# Redesigning a nanobody against thioredoxin

Target, thioredoxin: MEISKHIYLATTEGCEACRIMERILKQVQRDNVYTFSIQVRDYKLLPEFIRVDLVLTDFPTLIFLENNVIKYNVTGTMSAKKLQEIIKDLHFN

Starting nanobody, numbered sequentially rather than by an antibody scheme: EVQLVESGGGLVQAGESLRLSCAASGSLSSDDRMGWYRQPPGKQREGVAAINHKGDTGYAESVKGRFAISKANAKNTVYLQMNSLRPEDTAVYYCKVRQNRSVYWGQGTQVTVSS

This is the structural model for those sequences.
């Protein structure tokens, strides 16, 4: 059984907001039962198909994938509650 | 709603150049990303190049150095300059606009590169 849903957190060097968002993402995953994986990656190390689609320049950025299709992306930090709302809205829970 | 119209495809010989155009209209946003995908014969659609709202560009490794994406903001038109074309660049080329939750595709334009 392959996991079909993934959340990437795209980061860059020296990004404190990225560290904040990473903590929130891990807290939400730890506190819930979800069927998705979490991938925290420097933006230069993202898979090519993501890099060629999004051309990221602002960080952190959350990228929601299902079956290698980018379903949603959003830049900046957010609360755990807002993140949970997005997860529910995209049916990632 | 976004509508996309591609043009500029055709048959060329290896080593030649083509320029594709994509005119976008409808409910465009300043944050939209525009780009080009291609579907080679018998293969899955793959990303080629994209340009973001700041004008930054990204390319697939297979085309880097040969293809250039650009955008005419006043016309909501994106271009793909394809130089040093190879037979493996043969594909239907699609324009794409990505909004945060929505993706729009053009109808596609055929590019055929003969040896």
């Amino acid at each position: 059984m392959e996991i079909s849903k993934h959340i990437y957190l795209a980061t860059t060097e020296g990004c404190e907001a990225c560290r904040i968002m990473e903590r929130i993402l891990k807290q939400v995953q730890r506190d819930n039962v979800y069927t998705f994986s979490i991938q925290v990656r420097d933006y230069k190390l993202l898979p090519e198909f993501i890099r060629v689609d999004l051309v990221l320049t602002d960080f952190p950025t959350l990228i929601f994938l299902e079956n290698n299709v980018i379903k949603y992306n959003v830049t900046g930090t957010m609360s755990a509650k807002k993140l949970q709302e997005i997860i529910k809205d995209l049916h990632f829970n | 709603e976004v509508q996309l119209v591609e043009s500029g495809g055709g048959l060329v010989q290896a080593g030649e150049s083509l320029r594709l155009s994509c005119a976008a209209s409808g409910s465009l946003s300043s944050d939209d990303r525009m780009g080009w995908y291609r579907q080679p014969p018998g293969k899955q659609r793959e990303g080629v190049a994209a340009i973001n709202h700041k004008g930054d560009t990204g390319y697939a490794e297979s085309v880097k150095g040969r293809f250039a994406i650009s955008k005419a903001n006043a016309k909501n038109t994106v271009y793909l300059q394809m130089n040093s074309l190879r037979p493996e660049d043969t594909a239907v080329y699609y324009c794409k606009v990505r909004q945060n939750r929505s993706v729009y595709w053009g109808q596609g334009t055929q590019v055929t590169v003969s040896s």

All structures and binding changes here are computed predictions, not laboratory measurements.

## Candidate 1

Problem: Is the nanobody with His53Tyr, Arg98Gln and Arg101Met predicted to bind more tightly or more loosely than the starting design, our first incumbent?

Solution: Far more loosely, with no reliable binding pose. The binder's Arg98 and Arg101, both in CDR3, form salt bridges with target Asp53 and Asp89 respectively, while its His53 has no steady contact. Removing both positive charges plausibly explains the loss.

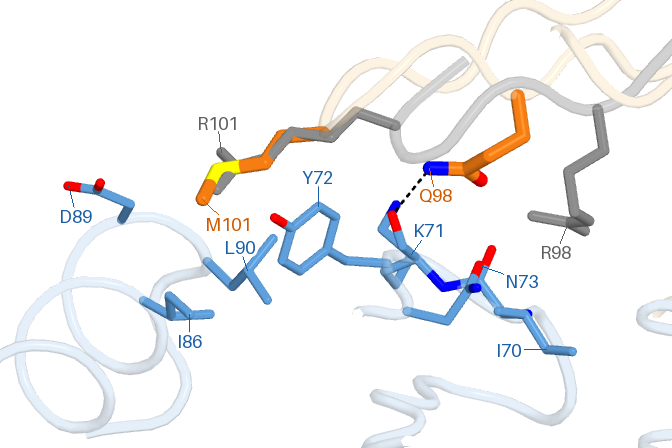
Arg98Gln and Arg101Met near target Ile70, Tyr72 and Asp89, with old side chains gray, new ones orange and target residues blue. Here and below, any dashes link polar atoms that lie close in one sampled model; some don't hold up in repeat predictions, and the text doesn't count them.

## Candidate 2

Problem: What do Arg33Trp and Gly58Ala do to predicted recognition of the target?

Solution: It suffers badly, and the model cannot place the binder with confidence. Arg33, in CDR1, rests against target Leu54 and hydrogen-bonds to both that residue's backbone and target Asn73. Rigid tryptophan may be unable to reproduce this reach. Gly58, in CDR2, only grazes the target, and its replacement cannot be judged separately.

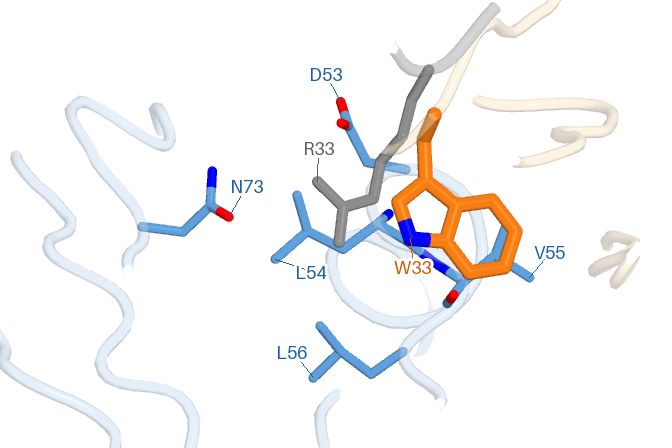
Arg33Trp near target Leu54 and Asn73, with the variant overlaid on the incumbent's pose.

## Candidate 3

Problem: Would Arg33Leu and Asp56Arg likely compromise the binder's hold?

Solution: Yes, severely in the prediction, which yields no dependable pose. Leucine's side chain cannot donate the hydrogen bonds that Arg33 makes, a likely cost. The other replacement reverses a CDR2 charge lying against target Thr57 and may also contribute.

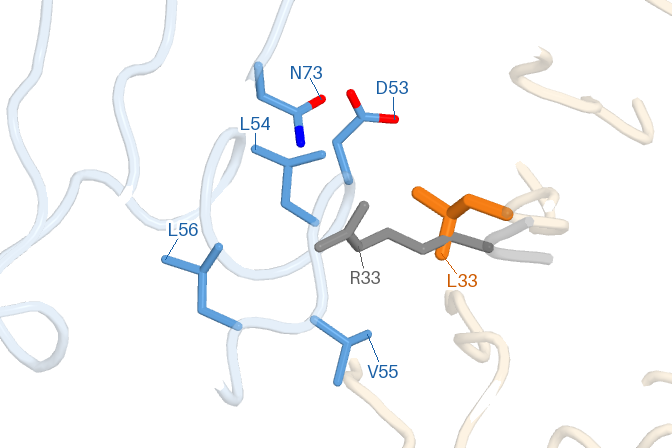
Arg33Leu near target Leu54 and Asn73.

## Candidate 4

Problem: Is the candidate with Gly58Ala and Tyr59Asp predicted to be the better binder?

Solution: Yes, and it becomes the incumbent. Where Gly58 merely brushes target Val52 and Val55, alanine's methyl group settles against Val55, a natural nonpolar pairing. Binder position 59 scarcely reaches target Val52 before or after. The added packing may explain the gain, though the replacements arrive together.

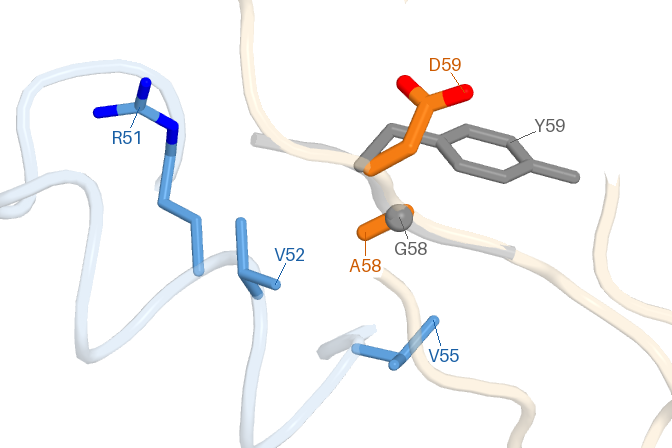
Gly58Ala and Tyr59Asp beside target Arg51, Val52 and Val55.

## Candidate 5

Problem: What effect on affinity is expected from Asp32Tyr and Asp59Tyr?

Solution: None discernible in the model, so the incumbent stays. Binder position 32 has no steady contact either way, and the restored Tyr59 only skims target Val52. Elsewhere, the binder's Asn52 loses a hydrogen bond, and its Arg98 and Asn100 lose some packing. Since undoing Asp59 appears to cost little, Ala58 is the likelier source of the previous gain.

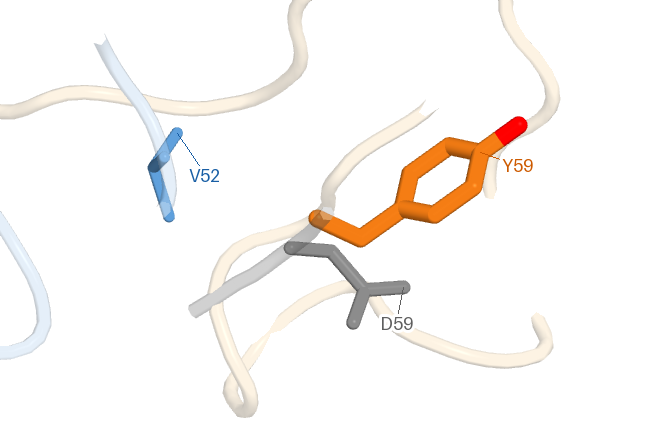
Asp59Tyr beside target Val52.

## Candidate 6

Problem: How do Ala50Val and Asn52Phe alter modelled recognition?

Solution: It worsens sharply, leaving no trustworthy pose. In CDR2, Asn52 lies against target Val55 and hydrogen-bonds to its backbone, which phenylalanine's ring cannot do. The binder's Ala50 lightly touches target Val52, Asp53 and Val55, so a branched side chain might also crowd that stretch.

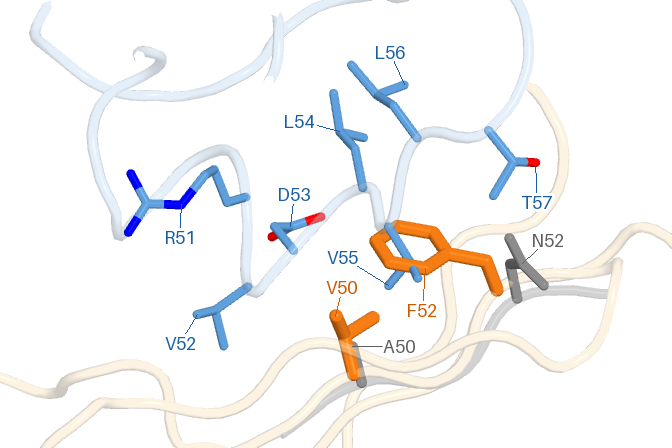
Ala50Val and Asn52Phe near target Val52, Asp53 and Val55, overlaid on the incumbent's pose.

## Candidate 7

Problem: Do Asn52Pro and Asp59Gln give a tighter or a looser predicted binder?

Solution: A much looser one, without a settled pose. Proline cannot donate a hydrogen bond to the backbone of target Val55 and may distort CDR2. With binder position 59 so peripheral, Asn52Pro is the stronger suspect.

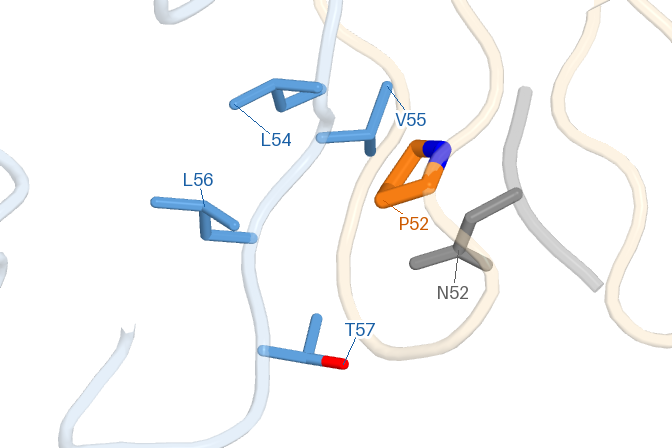
Asn52Pro near target Val55 and Thr57, overlaid on the incumbent's pose.

## Candidate 8

Problem: Can you explain the predicted effect of Ala50Lys, Ala58Asp and Arg98Met on recognition?

Solution: It deteriorates greatly, and no convincing complex emerges. Each replacement could hurt. Lys50 is long for an alanine's space, and the binder's new Asp58 puts charge where a methyl group meets target Val55. Met98 gives up arginine's salt bridge with target Asp53 and its hydrogen bond to the backbone of target Ile70.

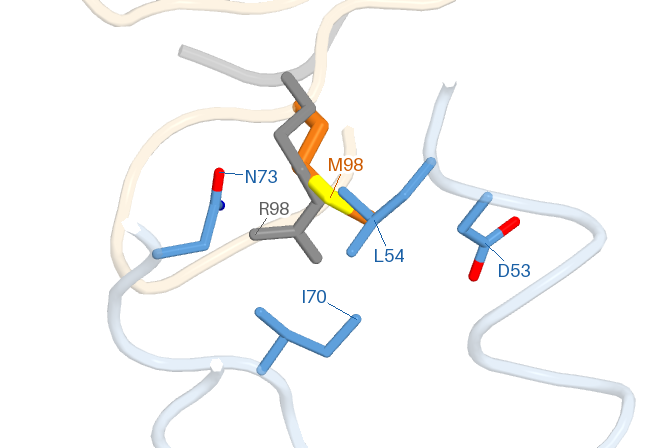
Arg98Met near target Asp53 and Ile70.

## Candidate 9

Problem: Are Ala50Ser and Ala58Gly likely to weaken the hold on the target?

Solution: Yes, the predicted hold is far weaker and the pose uncertain. Gly58 removes the methyl group against target Val55. The starting design binds in the model with that glycine, however, so Ser50 may share the blame, perhaps by placing a hydroxyl near the target's valines.

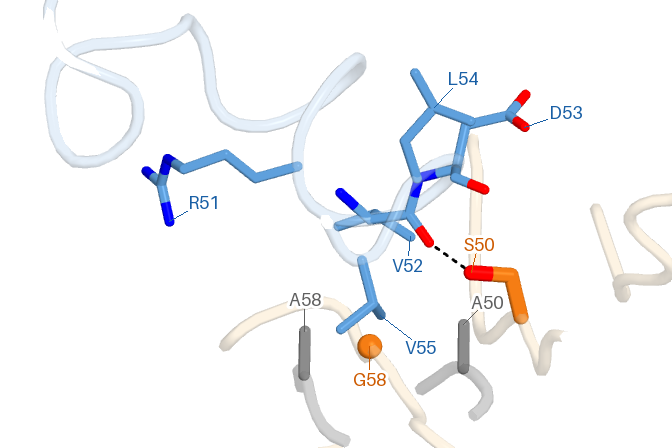
Ala50Ser and Ala58Gly near target Val52, Asp53 and Val55.

## Candidate 10

Problem: Does the candidate with Arg33Gly and Thr57Asp beat the incumbent in predicted binding?

Solution: No, it is predicted to be worse. Gly33 retains none of arginine's contacts with target Leu54 and Asn73, while binder position 57 stays at the fringe of target Val55. The binder's Ala58, Arg98 and Asn100 also lose packing, suggesting that Arg33 helps seat the wider interface.

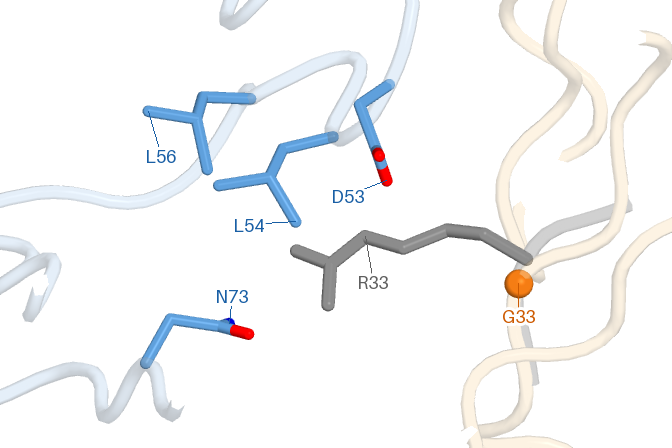
Arg33Gly near target Leu54 and Asn73.

## Candidate 11

Problem: What happens to computed affinity with Ser29Ala and Asp56Tyr?

Solution: It increases, and both replacements enter the incumbent. Binder position 29, in CDR1, makes no steady contact either way. Tyr56 lies against target Thr57, as aspartate does, but its broad, uncharged ring may suit threonine's partly nonpolar surface better. The contacts alone do not establish the cause.

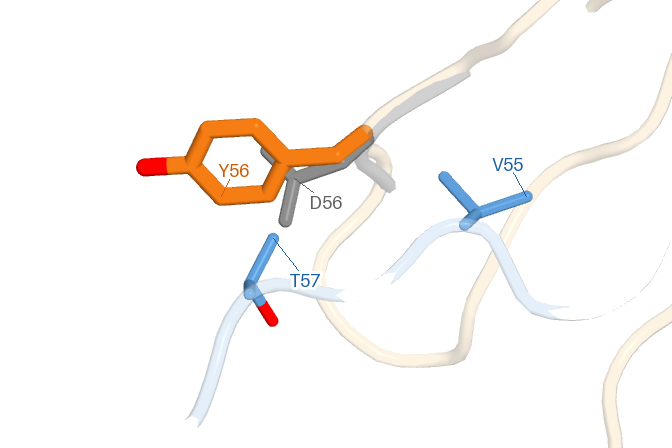
Asp56Tyr beside target Val55 and Thr57.

## Candidate 12

Problem: How do Asn52Val and Arg101Ile change predicted recognition?

Solution: It declines steeply, with no credible pose. The incumbent's Asn52 now hydrogen-bonds to target Thr57 as well as to the backbone of target Val55, and valine's side chain can do neither. Arg101 by now only rests against target Tyr72, so losing the asparagine seems the likelier cause.

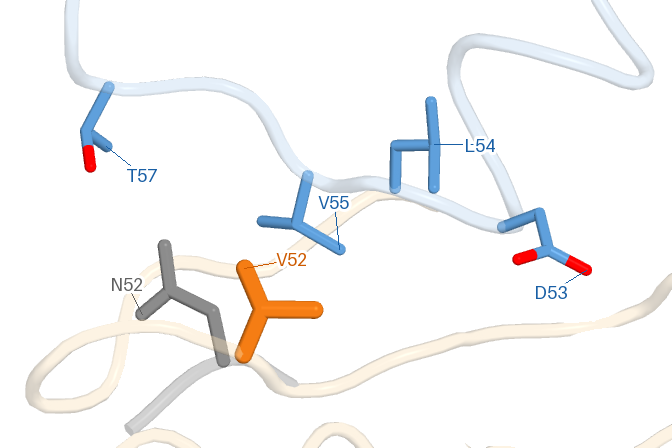
Asn52Val near target Val55 and Thr57, overlaid on the incumbent's pose.

## Candidate 13

Problem: With Leu28Phe and Arg101Asn, is modelled binding tighter or looser?

Solution: Neither; it roughly matches the incumbent, which stays. Binder position 28 makes no steady contact. Asn101 keeps the packing on target Tyr72 and adds hydrogen bonds to the backbone and side chain of target Asn73. Meanwhile, the binder's Arg98 shifts its packing from target Asp53 to Leu54 and loses its hydrogen bond to target Ile70, possibly offsetting those additions.

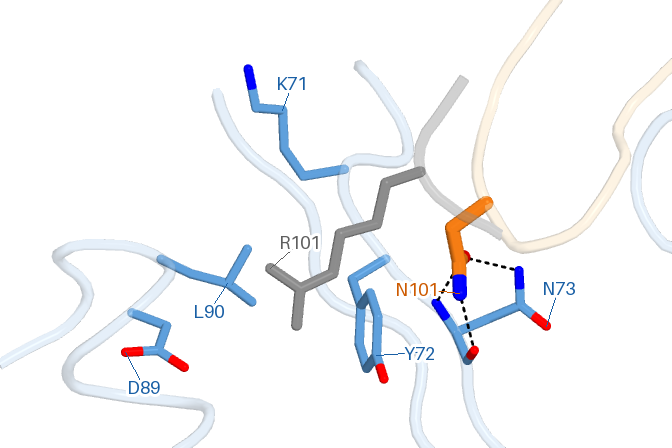
Arg101Asn beside target Tyr72 and Asn73.

## Candidate 14

Problem: How does recognition fare in the model with Asn52Asp, Ala58Ile and Asn100Val?

Solution: It suffers. The binder's Asp52 still touches target Val55 but loses both hydrogen bonds, probably because a carboxylate lacks asparagine's donor group. Bulkier Ile58 meets target Arg51 and Val52 instead of Val55. Val100 turns a glancing contact with target Tyr72 into packing, apparently too little to compensate.

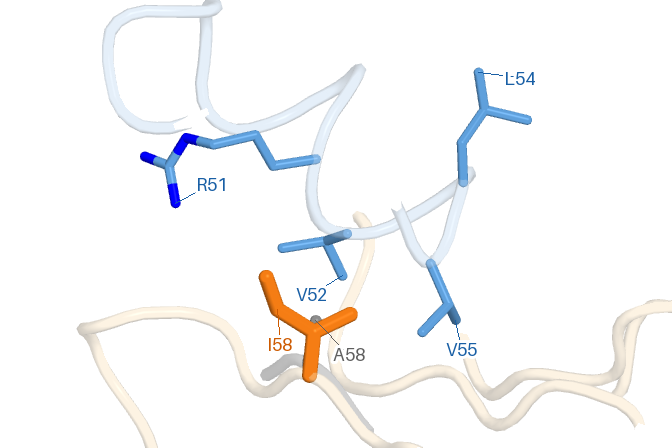
Ala58Ile near target Arg51, Val52 and Val55.

## Candidate 15

Problem: Would Tyr56Glu and Arg101Lys be expected to compromise the hold?

Solution: Yes, it is predicted to loosen. Lys101 preserves the contact with target Tyr72, but Glu56 only brushes target Thr57, consistent with a preference for the ring. Although the binder's Lys54 gains packing on that threonine, its Asn52 loses a hydrogen bond there. Its Glu61 also approaches the like-charged target Glu48.

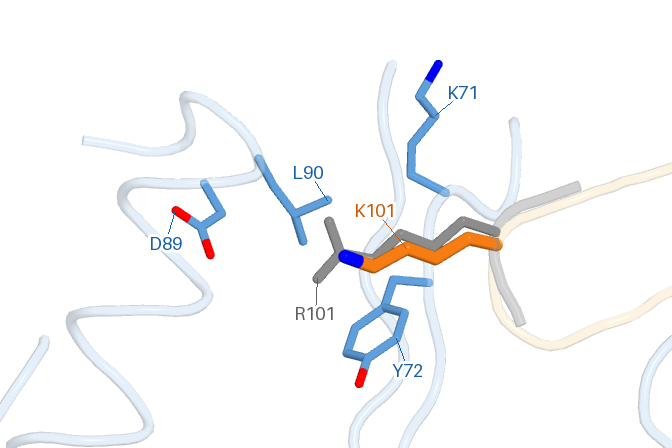
Arg101Lys near target Tyr72 and Asp89.

## Candidate 16

Problem: Is the candidate with Thr57Gly, Arg98His and Arg101Gly predicted to bind better?

Solution: No, far worse. His98 hydrogen-bonds to target Asp53 and Asn73 and packs against target Asp53 and Leu54, but forfeits the salt bridge and the contacts with target Ile70. Gly101 hardly reaches target Tyr72, and binder position 57 remains marginal. Neutral hydrogen bonds may be a poor substitute for the charge pair, though two new glycines could also loosen the loops.

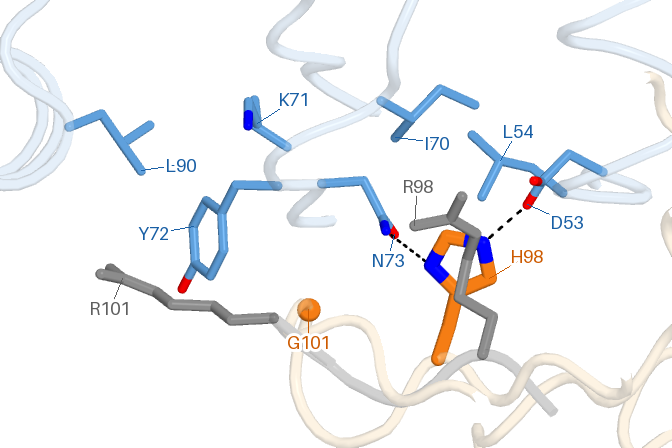
Arg98His and Arg101Gly near target Asp53, Ile70, Tyr72 and Asn73.

## Candidate 17

Problem: What is the predicted effect of Asp32Tyr, His53Ser and Arg101Asn on affinity?

Solution: It rises, making this the incumbent. Asn101 again lies against target Tyr72 and hydrogen-bonds to the backbone and side chain of target Asn73. Binder positions 32 and 53 have no steady contacts before or after. Elsewhere, the binder's Arg33 loses its bond to that asparagine, and its Ala58 and Arg98 lose some packing. Asn101 forms the same bonds in candidate 13 without a gain, so they do not fully explain the result.

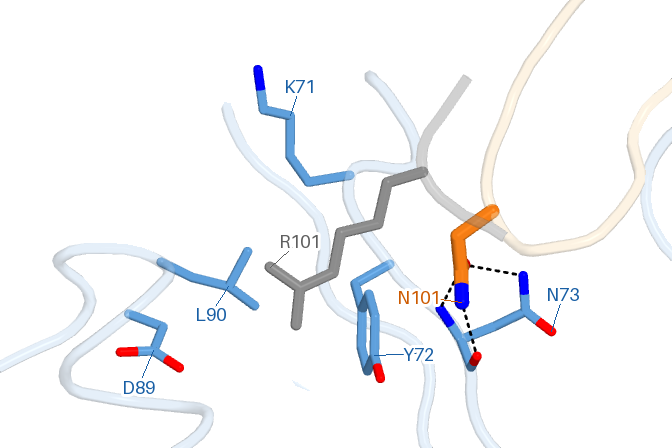
Arg101Asn beside target Tyr72 and Asn73.

## Candidate 18

Problem: How do Ala50Val, Asp59Leu and Arg98Tyr affect computed recognition?

Solution: It worsens greatly, and the pose becomes unreliable. Tyr98 cannot form a salt bridge with target Asp53, and Val50 may crowd the same part of the target. Either seems a likelier cause than the peripheral Leu59.

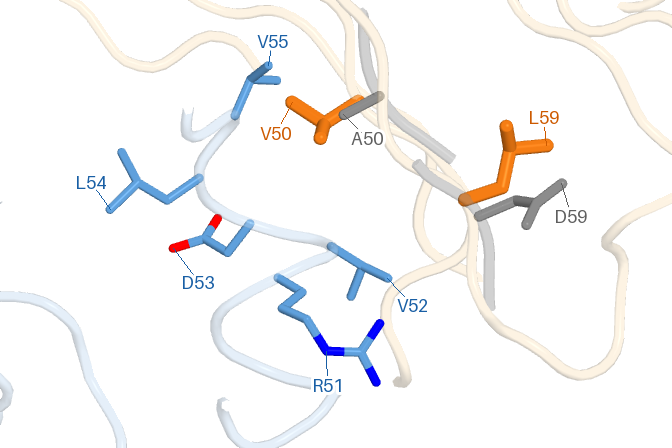
Ala50Val and Asp59Leu near target Val52, Asp53 and Val55.

## What the target wants

Candidate 17 is the best design overall, with a confidently modelled interface and predicted binding far better than the start. It carries Ser29Ala, Asp32Tyr, His53Ser, Asp56Tyr, Gly58Ala, Tyr59Asp and Arg101Asn.

Final sequence: EVQLVESGGGLVQAGESLRLSCAASGSLASDYRMGWYRQPPGKQREGVAAINSKGYTADAESVKGRFAISKANAKNTVYLQMNSLRPEDTAVYYCKVRQNNSVYWGQGTQVTVSS

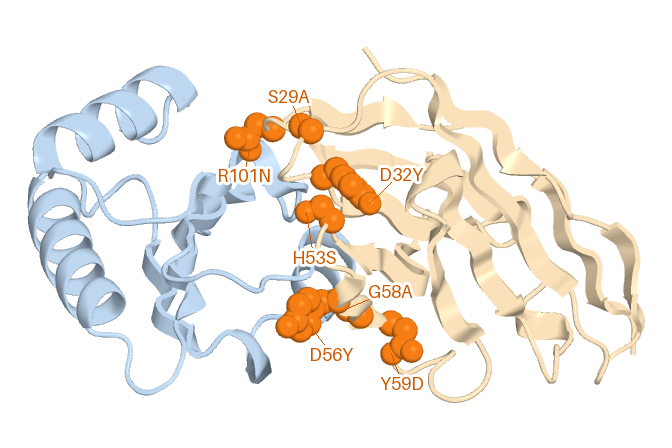
The final complex, with the target pale blue, the binder pale orange and side chains that differ from the start as orange spheres.

The predictions favor surrounding target Asp53 with positive charges from the binder's Lys96 and Arg98 and a hydrogen bond from its Tyr37. They also favor donors to the target's backbone: Arg33 for target Leu54 and Asn52 for target Val55. The binder's Lys54 pairs with target Asp58, and its Glu61 backbone bonds to target Glu48. Tyr37, Lys54, Glu61 and Lys96 are never varied, so their importance is inferred from contacts alone.

Around this core, the predictions lean toward an aromatic ring at binder position 56 against target Thr57, a small alanine at 58, and an amide at 101 facing target Tyr72 and Asn73. They disfavor every candidate that replaces the binder's Arg33, Ala50, Asn52 or Arg98. Although those replacements always come with others, the pattern advises against adding bulk or polarity at 50, removing the donors at 33 and 52, or giving up the charge at 98.